Designing a nanobody against dienelactone hydrolase

The target, dienelactone hydrolase: MTTLRIPAGTASLEGDLVEPPGGRAVVVFAHGSGSSRHSPRNRRVAAFLNEQGFGTLLFDLLTPEEGEMDARTARLRFDIGLLAGRLGRVVAWLRAGPAPPSVGLFGASTGAAAALVAAARRPGDVAAVVSRGGRPDLAGPDLAEVRSPTLFVVGGQDRQVLALNEQALEAMGGPAAGHRLVVVPGAGHLFEEPGALEEVGRLTAQWFREHLSE

The starting nanobody, numbered sequentially along its chain: EVQLVESGGGVVQPGGSLRLSCAASGFIFKDLDLYWYRQAAGIERELIASINDDGEINYVDSVKGRFTISRDNSENTMYLQMNSLRAEDTGLYYCAALDEIRYTPSDEDPLYWGQGTLVTVSS

Predicted starting complex, target first:
Amino acid sequence: MTTLRIPAGTASLEGDLVEPPGGRAVVVFAHGSGSSRHSPRNRRVAAFLNEQGFGTLLFDLLTPEEGEMDARTARLRFDIGLLAGRLGRVVAWLRAGPAPPSVGLFGASTGAAAALVAAARRPGDVAAVVSRGGRPDLAGPDLAEVRSPTLFVVGGQDRQVLALNEQALEAMGGPAAGHRLVVVPGAGHLFEEPGALEEVGRLTAQWFREHLSE
Amino acid sequence: EVQLVESGGGVVQPGGSLRLSCAASGFIFKDLDLYWYRQAAGIERELIASINDDGEINYVDSVKGRFTISRDNSENTMYLQMNSLRAEDTGLYYCAALDEIRYTPSDEDPLYWGQGTLVTVSS
């Protein structure tokens, strides 16, 4: 694991990169509201993806200064345009160079909205998206422009979020457009029930194995 | 209907201790990010401690080492243990919660607020 600073426009963002041995596929994580590159849930999924041969990049969507402001107001975490713009620049930074990796995005909650907007605006840079307990409704009109195959993973007990994800799948053209929704029975919004997050990891690895180039 | 209710405020001498509670109802409590704010007279509310749904905790420098935030998801309650209290800790203490599932872009304030509980540190 390599800790680094990532230029993203005028911002410098902190990140943790794990490069896969011999692999050319990297999964970039967009953390959820109130979270960071240190999210225990995202780190568990990332560790499993590393075992499956994927590189991972976990990074902070906000600078430390912005994180302090957001802690006071809870407003920057919902500025999906800002977050998506940063995510897109991080992906472009990662793909700069002679042999760019194939990139997938993993987004949790509000991070899923940022991932979808980034994918909609950079279809050549984002090969696939996975959303865990996501708020794709917050992607707004960009949702209909997503071309990257997207997997929505939603807990069966997370009923309001499930309804929002079903509506998003339909707005994106459904399975005919290459998207899918999978329900993890008995899981809530945070996938804390025994085996639930492991199933997220398994579904995520399967999706990215199918859609990312090696 | 959602509600946050603080309790445990009171009058205490400098160096003393108080424990504040925030009981939440109508939420899926384990999914909330939770906050303690305080407001001294004539000043804007100030975040002093937070605990997210992962259990990650943050404090402002002025309370580090003296205050401890915690949550009990089985009782739908957040706590603030306040030790080594100082006169400057006097103020109205608010519980706040972020419920990302309920959030909409039209919300002026994404936080839900309690009514506050008064802490007075006085000799």

Every structure and every effect on binding described here is predicted by computation, not measured.

1. What does Lys30→Asn/Asp31→Trp/Glu100→Asn do to the starting nanobody, our first baseline, in which Lys30 forms a salt bridge with target Glu192, Asp31 rests on target His189, and Glu100 hydrogen-bonds to target Ser109 and His189? The mutant ranks worse and is set aside. Trp31 still rests on His189, but the salt bridge is gone, and Asn100 trades the glutamate's side-chain bonds for a bond to target Ser33. Either loss could be responsible.

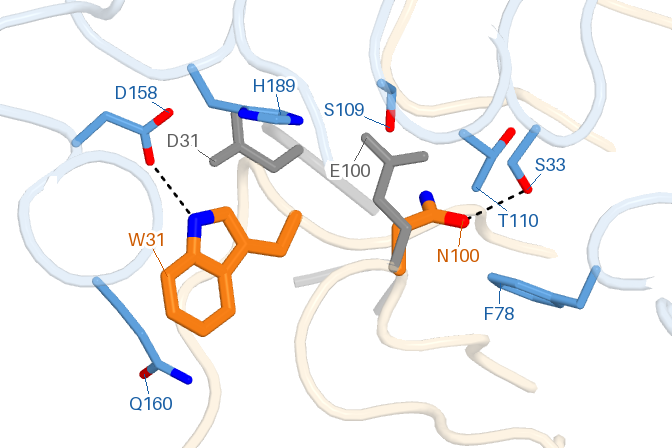
Glu100→Asn and Asp31→Trp near target Ser33, Ser109 and His189, with old side chains in gray, new ones in orange and target residues in blue. The close-ups each come from a single predicted structure, whose polar contacts are dashed; only those that persist from model to model count as bonds in the text.

2. In the binder's CDR2 loop, Asp54 lies against target Pro40 and Arg41 and pairs with the arginine's charge, so how does Asp54→Arg fare? Predicted binding is much weaker, and the mutant cannot be placed reliably on the target. Reversing the charge probably turns the attraction to Arg41 into repulsion.

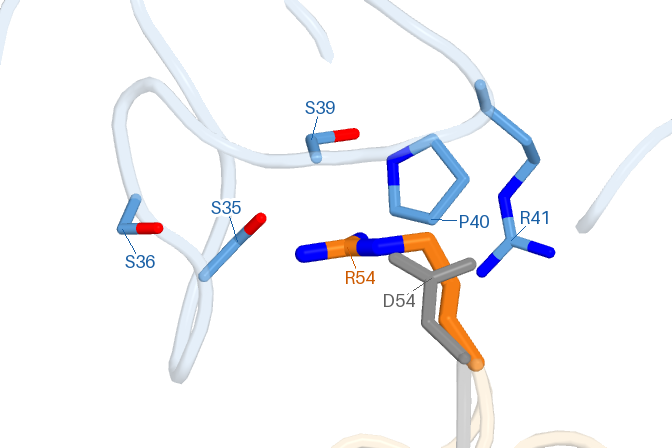
Asp54→Arg, overlaid on the baseline pose beside target Ser39, Pro40 and Arg41.

3. What follows from Asn52→Tyr/Leu98→Val/Pro105→Val, given that Asn52 bonds to the backbone of target Gly34, Leu98 touches target Arg77 and Phe78, and Pro105 touches target Leu138? The combination ranks far worse and yields no trustworthy complex. Tyrosine may be too bulky for a spot so near the target's backbone, although either valine could also contribute.

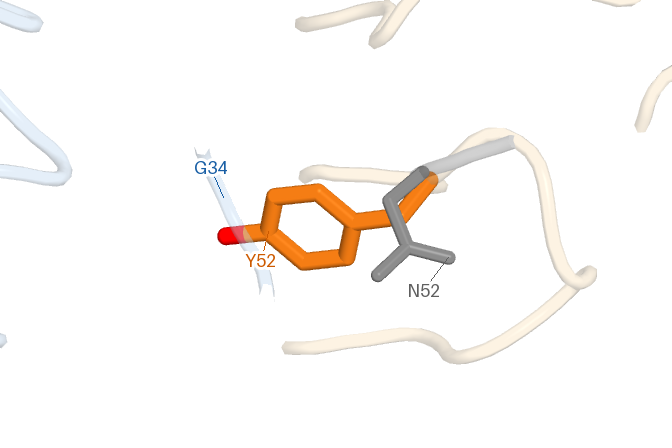
Asn52→Tyr, superimposed on the baseline pose next to target Gly34.

4. Binder Tyr103, in CDR3, sets its ring against target Phe78 and Leu138 while its backbone bonds to target Arg135; what happens with Tyr103→Asp? The mutation is predicted to impair binding severely, leaving no dependable bound arrangement. An acid might seem a natural partner for the nearby arginine, but the side chain it replaces faces hydrophobic residues, which probably suit a small charged group poorly.

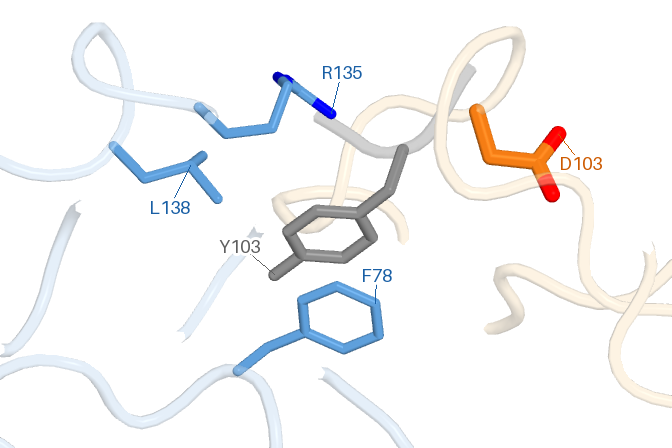
Tyr103→Asp with target Phe78, Arg135 and Leu138.

5. How does the design respond to Pro105→Ile, which exchanges one nonpolar partner of target Leu138 for another? It ranks worse. Ile105 only grazes the leucine, and new contacts from binder Leu98 to target Ala74 and from binder Glu100 to target Phe78 do not compensate. Proline restricts the backbone, so it may help hold CDR3 in a shape that fits.

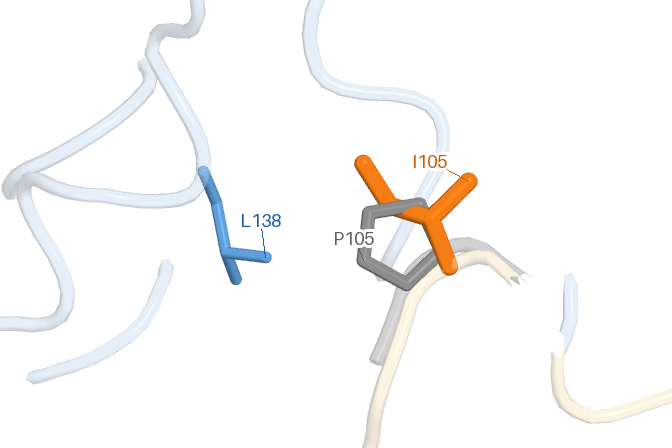
Pro105→Ile beside target Leu138.

6. Binder Lys30 and Asp54 form salt bridges with target Glu192 and Arg41, respectively, and binder Glu56 skims the target around Ser35, so what comes of Lys30→Glu/Asp54→Tyr/Glu56→Asp? Predicted binding is weaker. Tyr54 still touches and hydrogen-bonds to Arg41, but both bridges disappear, as does another from binder Asp53 to Arg41, and Asp56 finds no lasting partner. The lost charge pairs are a plausible cause, though no single mutation can be blamed.

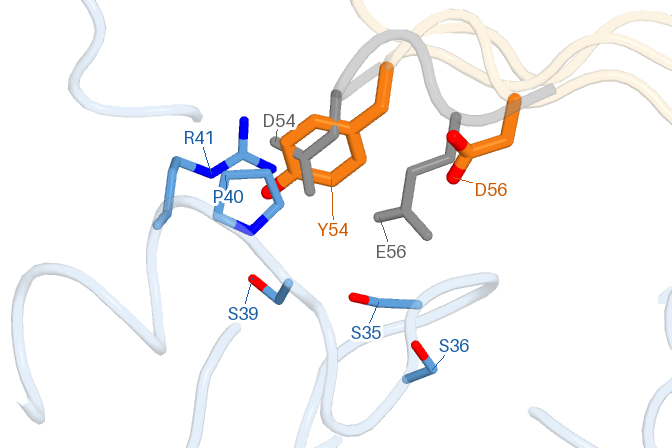
Asp54→Tyr and Glu56→Asp near target Ser35, Ser36, Pro40 and Arg41.

7. What is the effect of the charge reversal Glu108→Arg, at a binder residue whose backbone hydrogen-bonds to target Arg75? The ranking is essentially unchanged, and the baseline keeps its glutamate. Arg108 makes the same bond. Because that contact uses the main chain, the side chain's identity probably matters little.

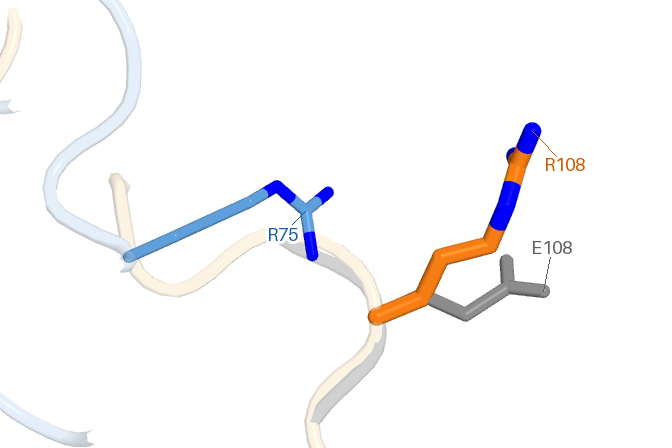
Glu108→Arg next to target Arg75.

8. And what of the reversal Glu100→Lys, where the binder's side chain hydrogen-bonds to target Ser109 and His189? This mutant ranks far worse, with no reliable position on the target. A carboxylate accepts hydrogen bonds, whereas lysine's charged amine donates them, so the site seems to prefer a negatively charged acceptor.

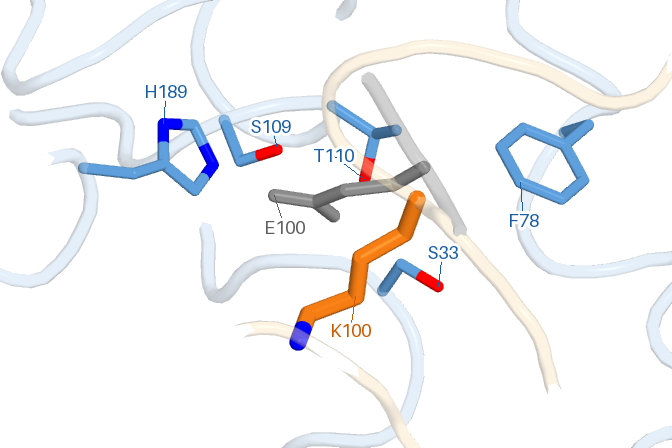
Glu100→Lys, overlaid on the baseline pose among target Ser33, Ser109 and His189.

9. Binder Tyr35 hydrogen-bonds to target Arg77, Tyr103 meets target Phe78 and Leu138, and Pro105 shares that leucine; how does Tyr35→Phe/Tyr103→Phe/Pro105→Leu compare? Together these mutations are predicted to impair binding. Without a hydroxyl, Phe35 loses the bond to Arg77. Phe103 keeps Phe78 but lets go of Leu138, which Leu105 still touches. The missing bond, the looser ring contact or the loss of proline's rigidity could each play a part.

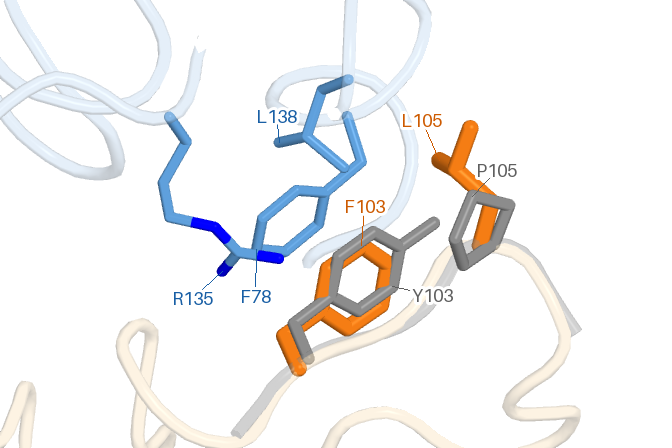
Tyr103→Phe and Pro105→Leu with target Phe78, Arg135 and Leu138.

10. What happens when Asp53→Asn removes the charge from a binder residue that forms a salt bridge with target Arg41 and leans on target Leu190? Predicted binding is much stronger, and this mutant becomes the baseline. Asn53 stays against Leu190 and hydrogen-bonds to Arg41 through both side chain and backbone. Binder Asp54 gains a bond to the Arg41 backbone, and binder Glu100 gains one to target Ser33. A neutral amide is probably easier to bury beside a leucine, especially with Asp54 still there to balance the arginine's charge.

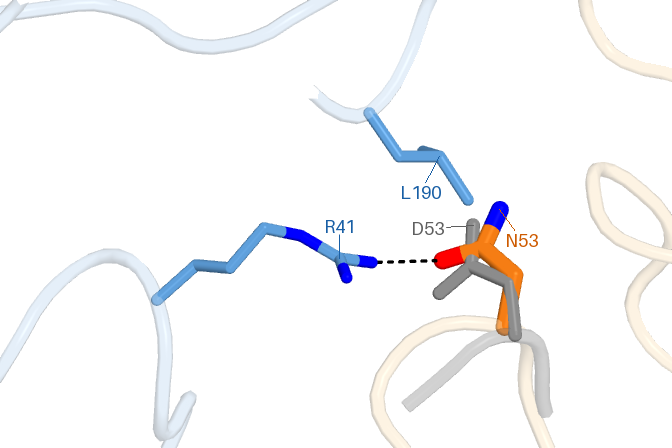
Asp53→Asn with target Arg41 and Leu190.

11. Binder Ile101 nestles against target Gln160, Val161 and His189, with backbone bonds to target Arg135 and Gln160, so where does Ile101→Val rank? It probably ranks worse, though the result is uncertain, and isoleucine stays. Valine touches the same neighbors but lacks the backbone bond to Gln160, which might account for a difference.

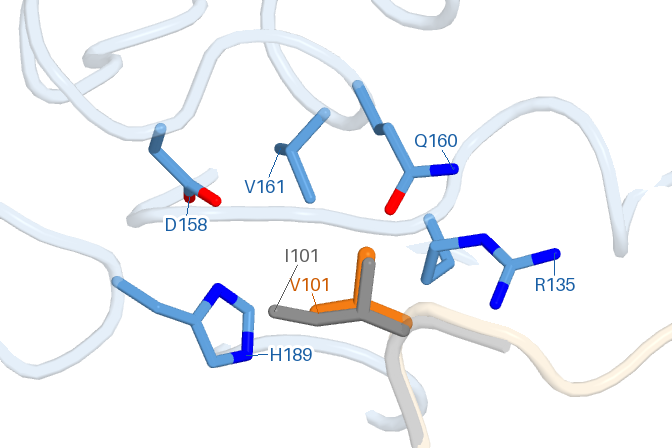
Ile101→Val among target Arg135, Gln160, Val161 and His189.

12. How does Asn53→His/Tyr103→His/Asp109→Tyr fare, when Asn53 engages target Arg41 and Leu190, Tyr103 covers target Phe78 and Leu138, and Asp109 only brushes target Arg75? It is predicted to impair binding greatly. His53 keeps a side-chain bond to Arg41 but loses the backbone one, His103 no longer reaches Leu138, and Tyr109 remains peripheral. Binder Asp54, Glu56 and Glu100 also lose hydrogen bonds. The interface may be seated less well overall, but the mutations' separate shares are unknown.

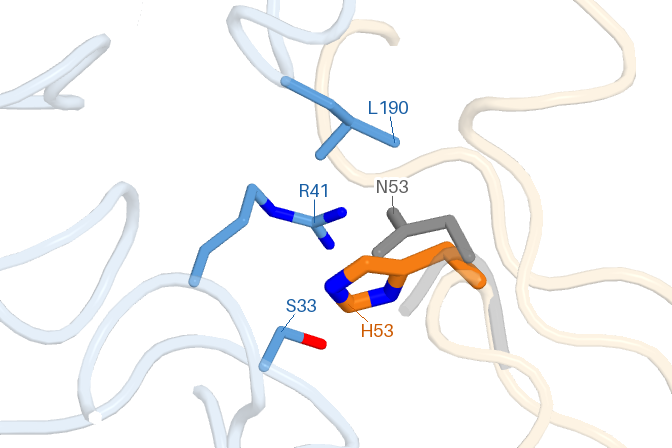
Asn53→His near target Ser33, Arg41 and Leu190.

13. Binder Asp33 forms a salt bridge with target Arg77, Leu98 lies against target Arg77 and Phe78, and the Glu108 backbone bonds to target Arg75; what does Asp33→Asn/Leu98→Gln/Glu108→Gln do? It is predicted to improve binding, and all three mutations join Asn53 in the baseline. The salt bridge goes, as does the side-chain bond from binder Asn53 to target Arg41. In return, Asn33 bonds to the backbone of target Ser33, while Gln98 bonds to that serine and Arg77 and still touches Phe78. Gln108 keeps its backbone bond. The new network around the serine may explain the gain, although none of these mutations is tested alone.

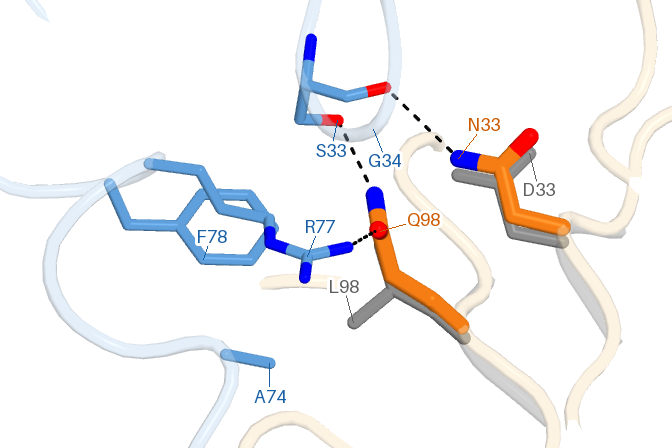
Leu98→Gln and Asp33→Asn with target Ser33, Gly34, Arg77 and Phe78.

14. With binder Glu100 now hydrogen-bonded to target Ser33, Ser109 and His189, what is the result of Glu100→Arg? Predicted binding is far weaker, and no credible complex emerges. Like lysine, arginine is long, positive and a hydrogen-bond donor, which supports the idea that this site needs an acceptor of about glutamate's size.

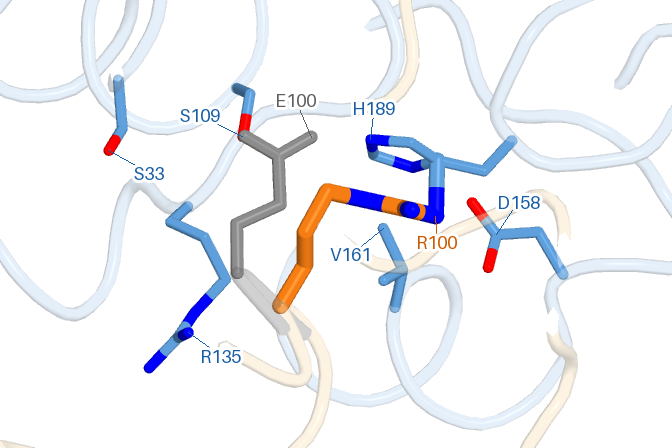
Glu100→Arg among target Ser33, Ser109, Arg135 and His189.

15. How does Ile101→Val behave in the present baseline, where the isoleucine still touches target Gln160, Val161 and His189? It ranks about the same and is not carried forward. Valine preserves those contacts, and this time gains the backbone bond to Gln160 that it lost in mutant 11. That bond evidently varies with context, and isoleucine's extra carbon does not appear essential.

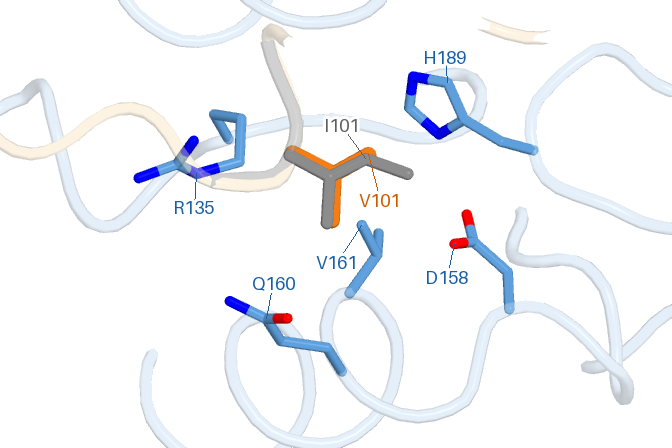
Ile101→Val beside target Arg135, Asp158, Gln160, Val161 and His189.

16. What about Asp31→Tyr/Ile101→Arg/Gln108→Asp, given that Asp31 touches target His189 and Leu190, Ile101 sits against target Gln160, Val161 and His189, and the Gln108 backbone bonds to target Arg75? The mutant ranks worse. Tyr31 adds a bond to the His189 backbone, Arg101 forms a salt bridge with target Asp158, and Asp108 holds on to Arg75. However, position 101 loses its contact with Gln160 and its backbone bond to target Arg135, and binder Lys30 parts from target Glu192. The new interactions seem to be worth less than those they displace.

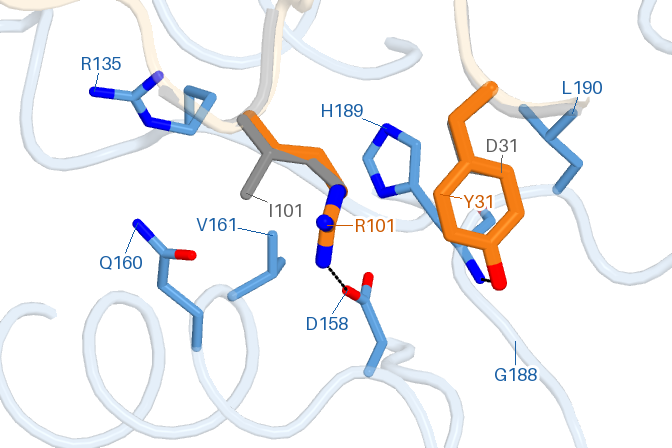
Ile101→Arg and Asp31→Tyr near target Asp158, Val161, His189 and Leu190.

17. Binder Asn53 meets target Arg41 and Leu190, Ile101 meets the target patch around Val161, and Tyr103 meets target Phe78 and Leu138, so what follows from Asn53→Tyr/Ile101→Leu/Tyr103→Pro? A large loss of binding is predicted, with no settled placement from which to read contacts. Proline removes the aromatic ring and may distort the backbone that bonds to target Arg135, while Tyr53 may crowd its site. The effect of Leu101 cannot be separated from these.

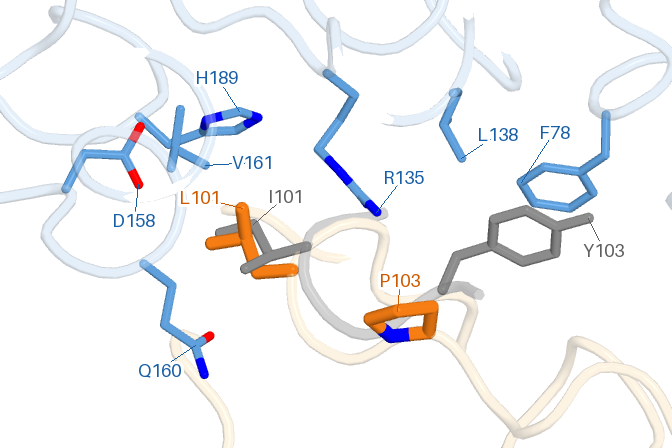
Ile101→Leu and Tyr103→Pro with target Phe78, Arg135, Leu138 and Val161.

18. Where does Glu56→Leu/Glu100→Thr/Pro110→Gln leave the design, when Glu56 bonds to target Ser35 and Ser36, Glu100 bonds to target Ser33, Ser109 and His189, and Pro110 rests on target Ala74, Arg75 and Phe78? It ranks far below the baseline, and its position on the target is unresolved. Leucine's side chain cannot hydrogen-bond, threonine lacks glutamate's reach and charge, and glutamine replaces a rigid nonpolar ring, so any of the three could contribute.

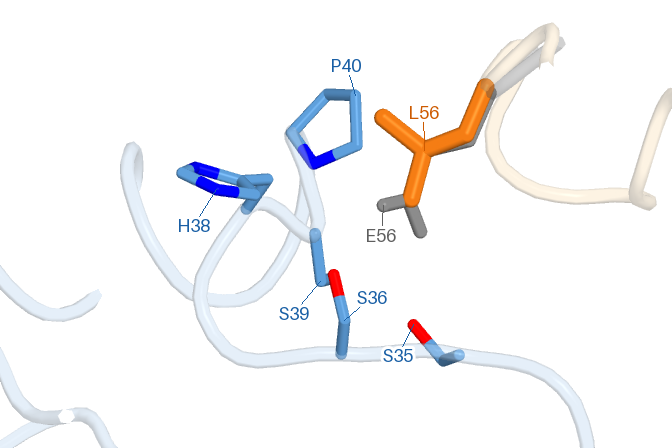
Glu56→Leu beside target Ser35, Ser36 and Pro40.

The best design overall is mutant 13, which carries Asp33→Asn/Asp53→Asn/Leu98→Gln/Glu108→Gln. It ranks far better than the starting nanobody, and its interface is predicted with confidence.

Its sequence: EVQLVESGGGVVQPGGSLRLSCAASGFIFKDLNLYWYRQAAGIERELIASINNDGEINYVDSVKGRFTISRDNSENTMYLQMNSLRAEDTGLYYCAAQDEIRYTPSDQDPLYWGQGTLVTVSS

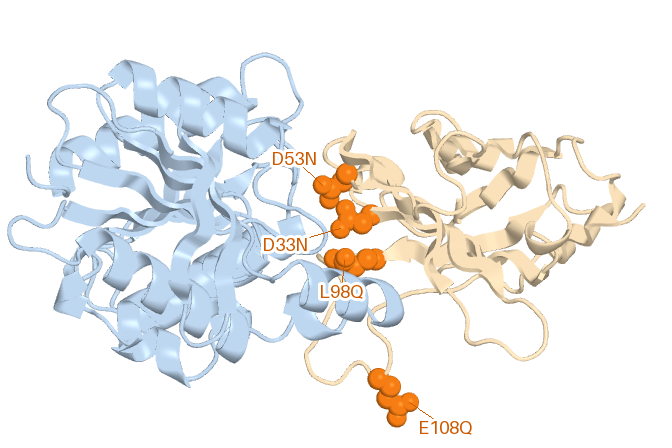
The whole final complex, with the target in pale blue, the binder in pale orange and the side chains that differ from the start as orange spheres.

What, then, does this target want from a binder? In CDR3, the predictions favor glutamate at position 100, reaching target Ser33, Ser109 and His189. Every mutant that replaces it ranks worse. Beside it they favor a branched nonpolar residue at 101 against target Val161, tyrosine at 103 across target Phe78 and Leu138, and proline at 105. Position 108 binds through its backbone and appears tolerant of different side chains.

In CDR2, the predictions favor neutral asparagine at 53 next to aspartate at 54, both facing target Arg41. Asp53→Asn is the one gain traceable to a single mutation. Amides at binder positions 33 and 98, bonding around target Ser33 and Arg77, are favored as part of a combination. Binder Lys30, Tyr35, Asn52, Glu56 and Pro110 also seem worth keeping, though each is changed only alongside other residues.

The predictions argue against a positive charge at binder position 54 or 100, an acid in place of the ring at 103 and, less certainly, a ring at 52 or 53. They also caution against assuming that a salt bridge is always best, since both improvements give one up for hydrogen bonds from neutral side chains.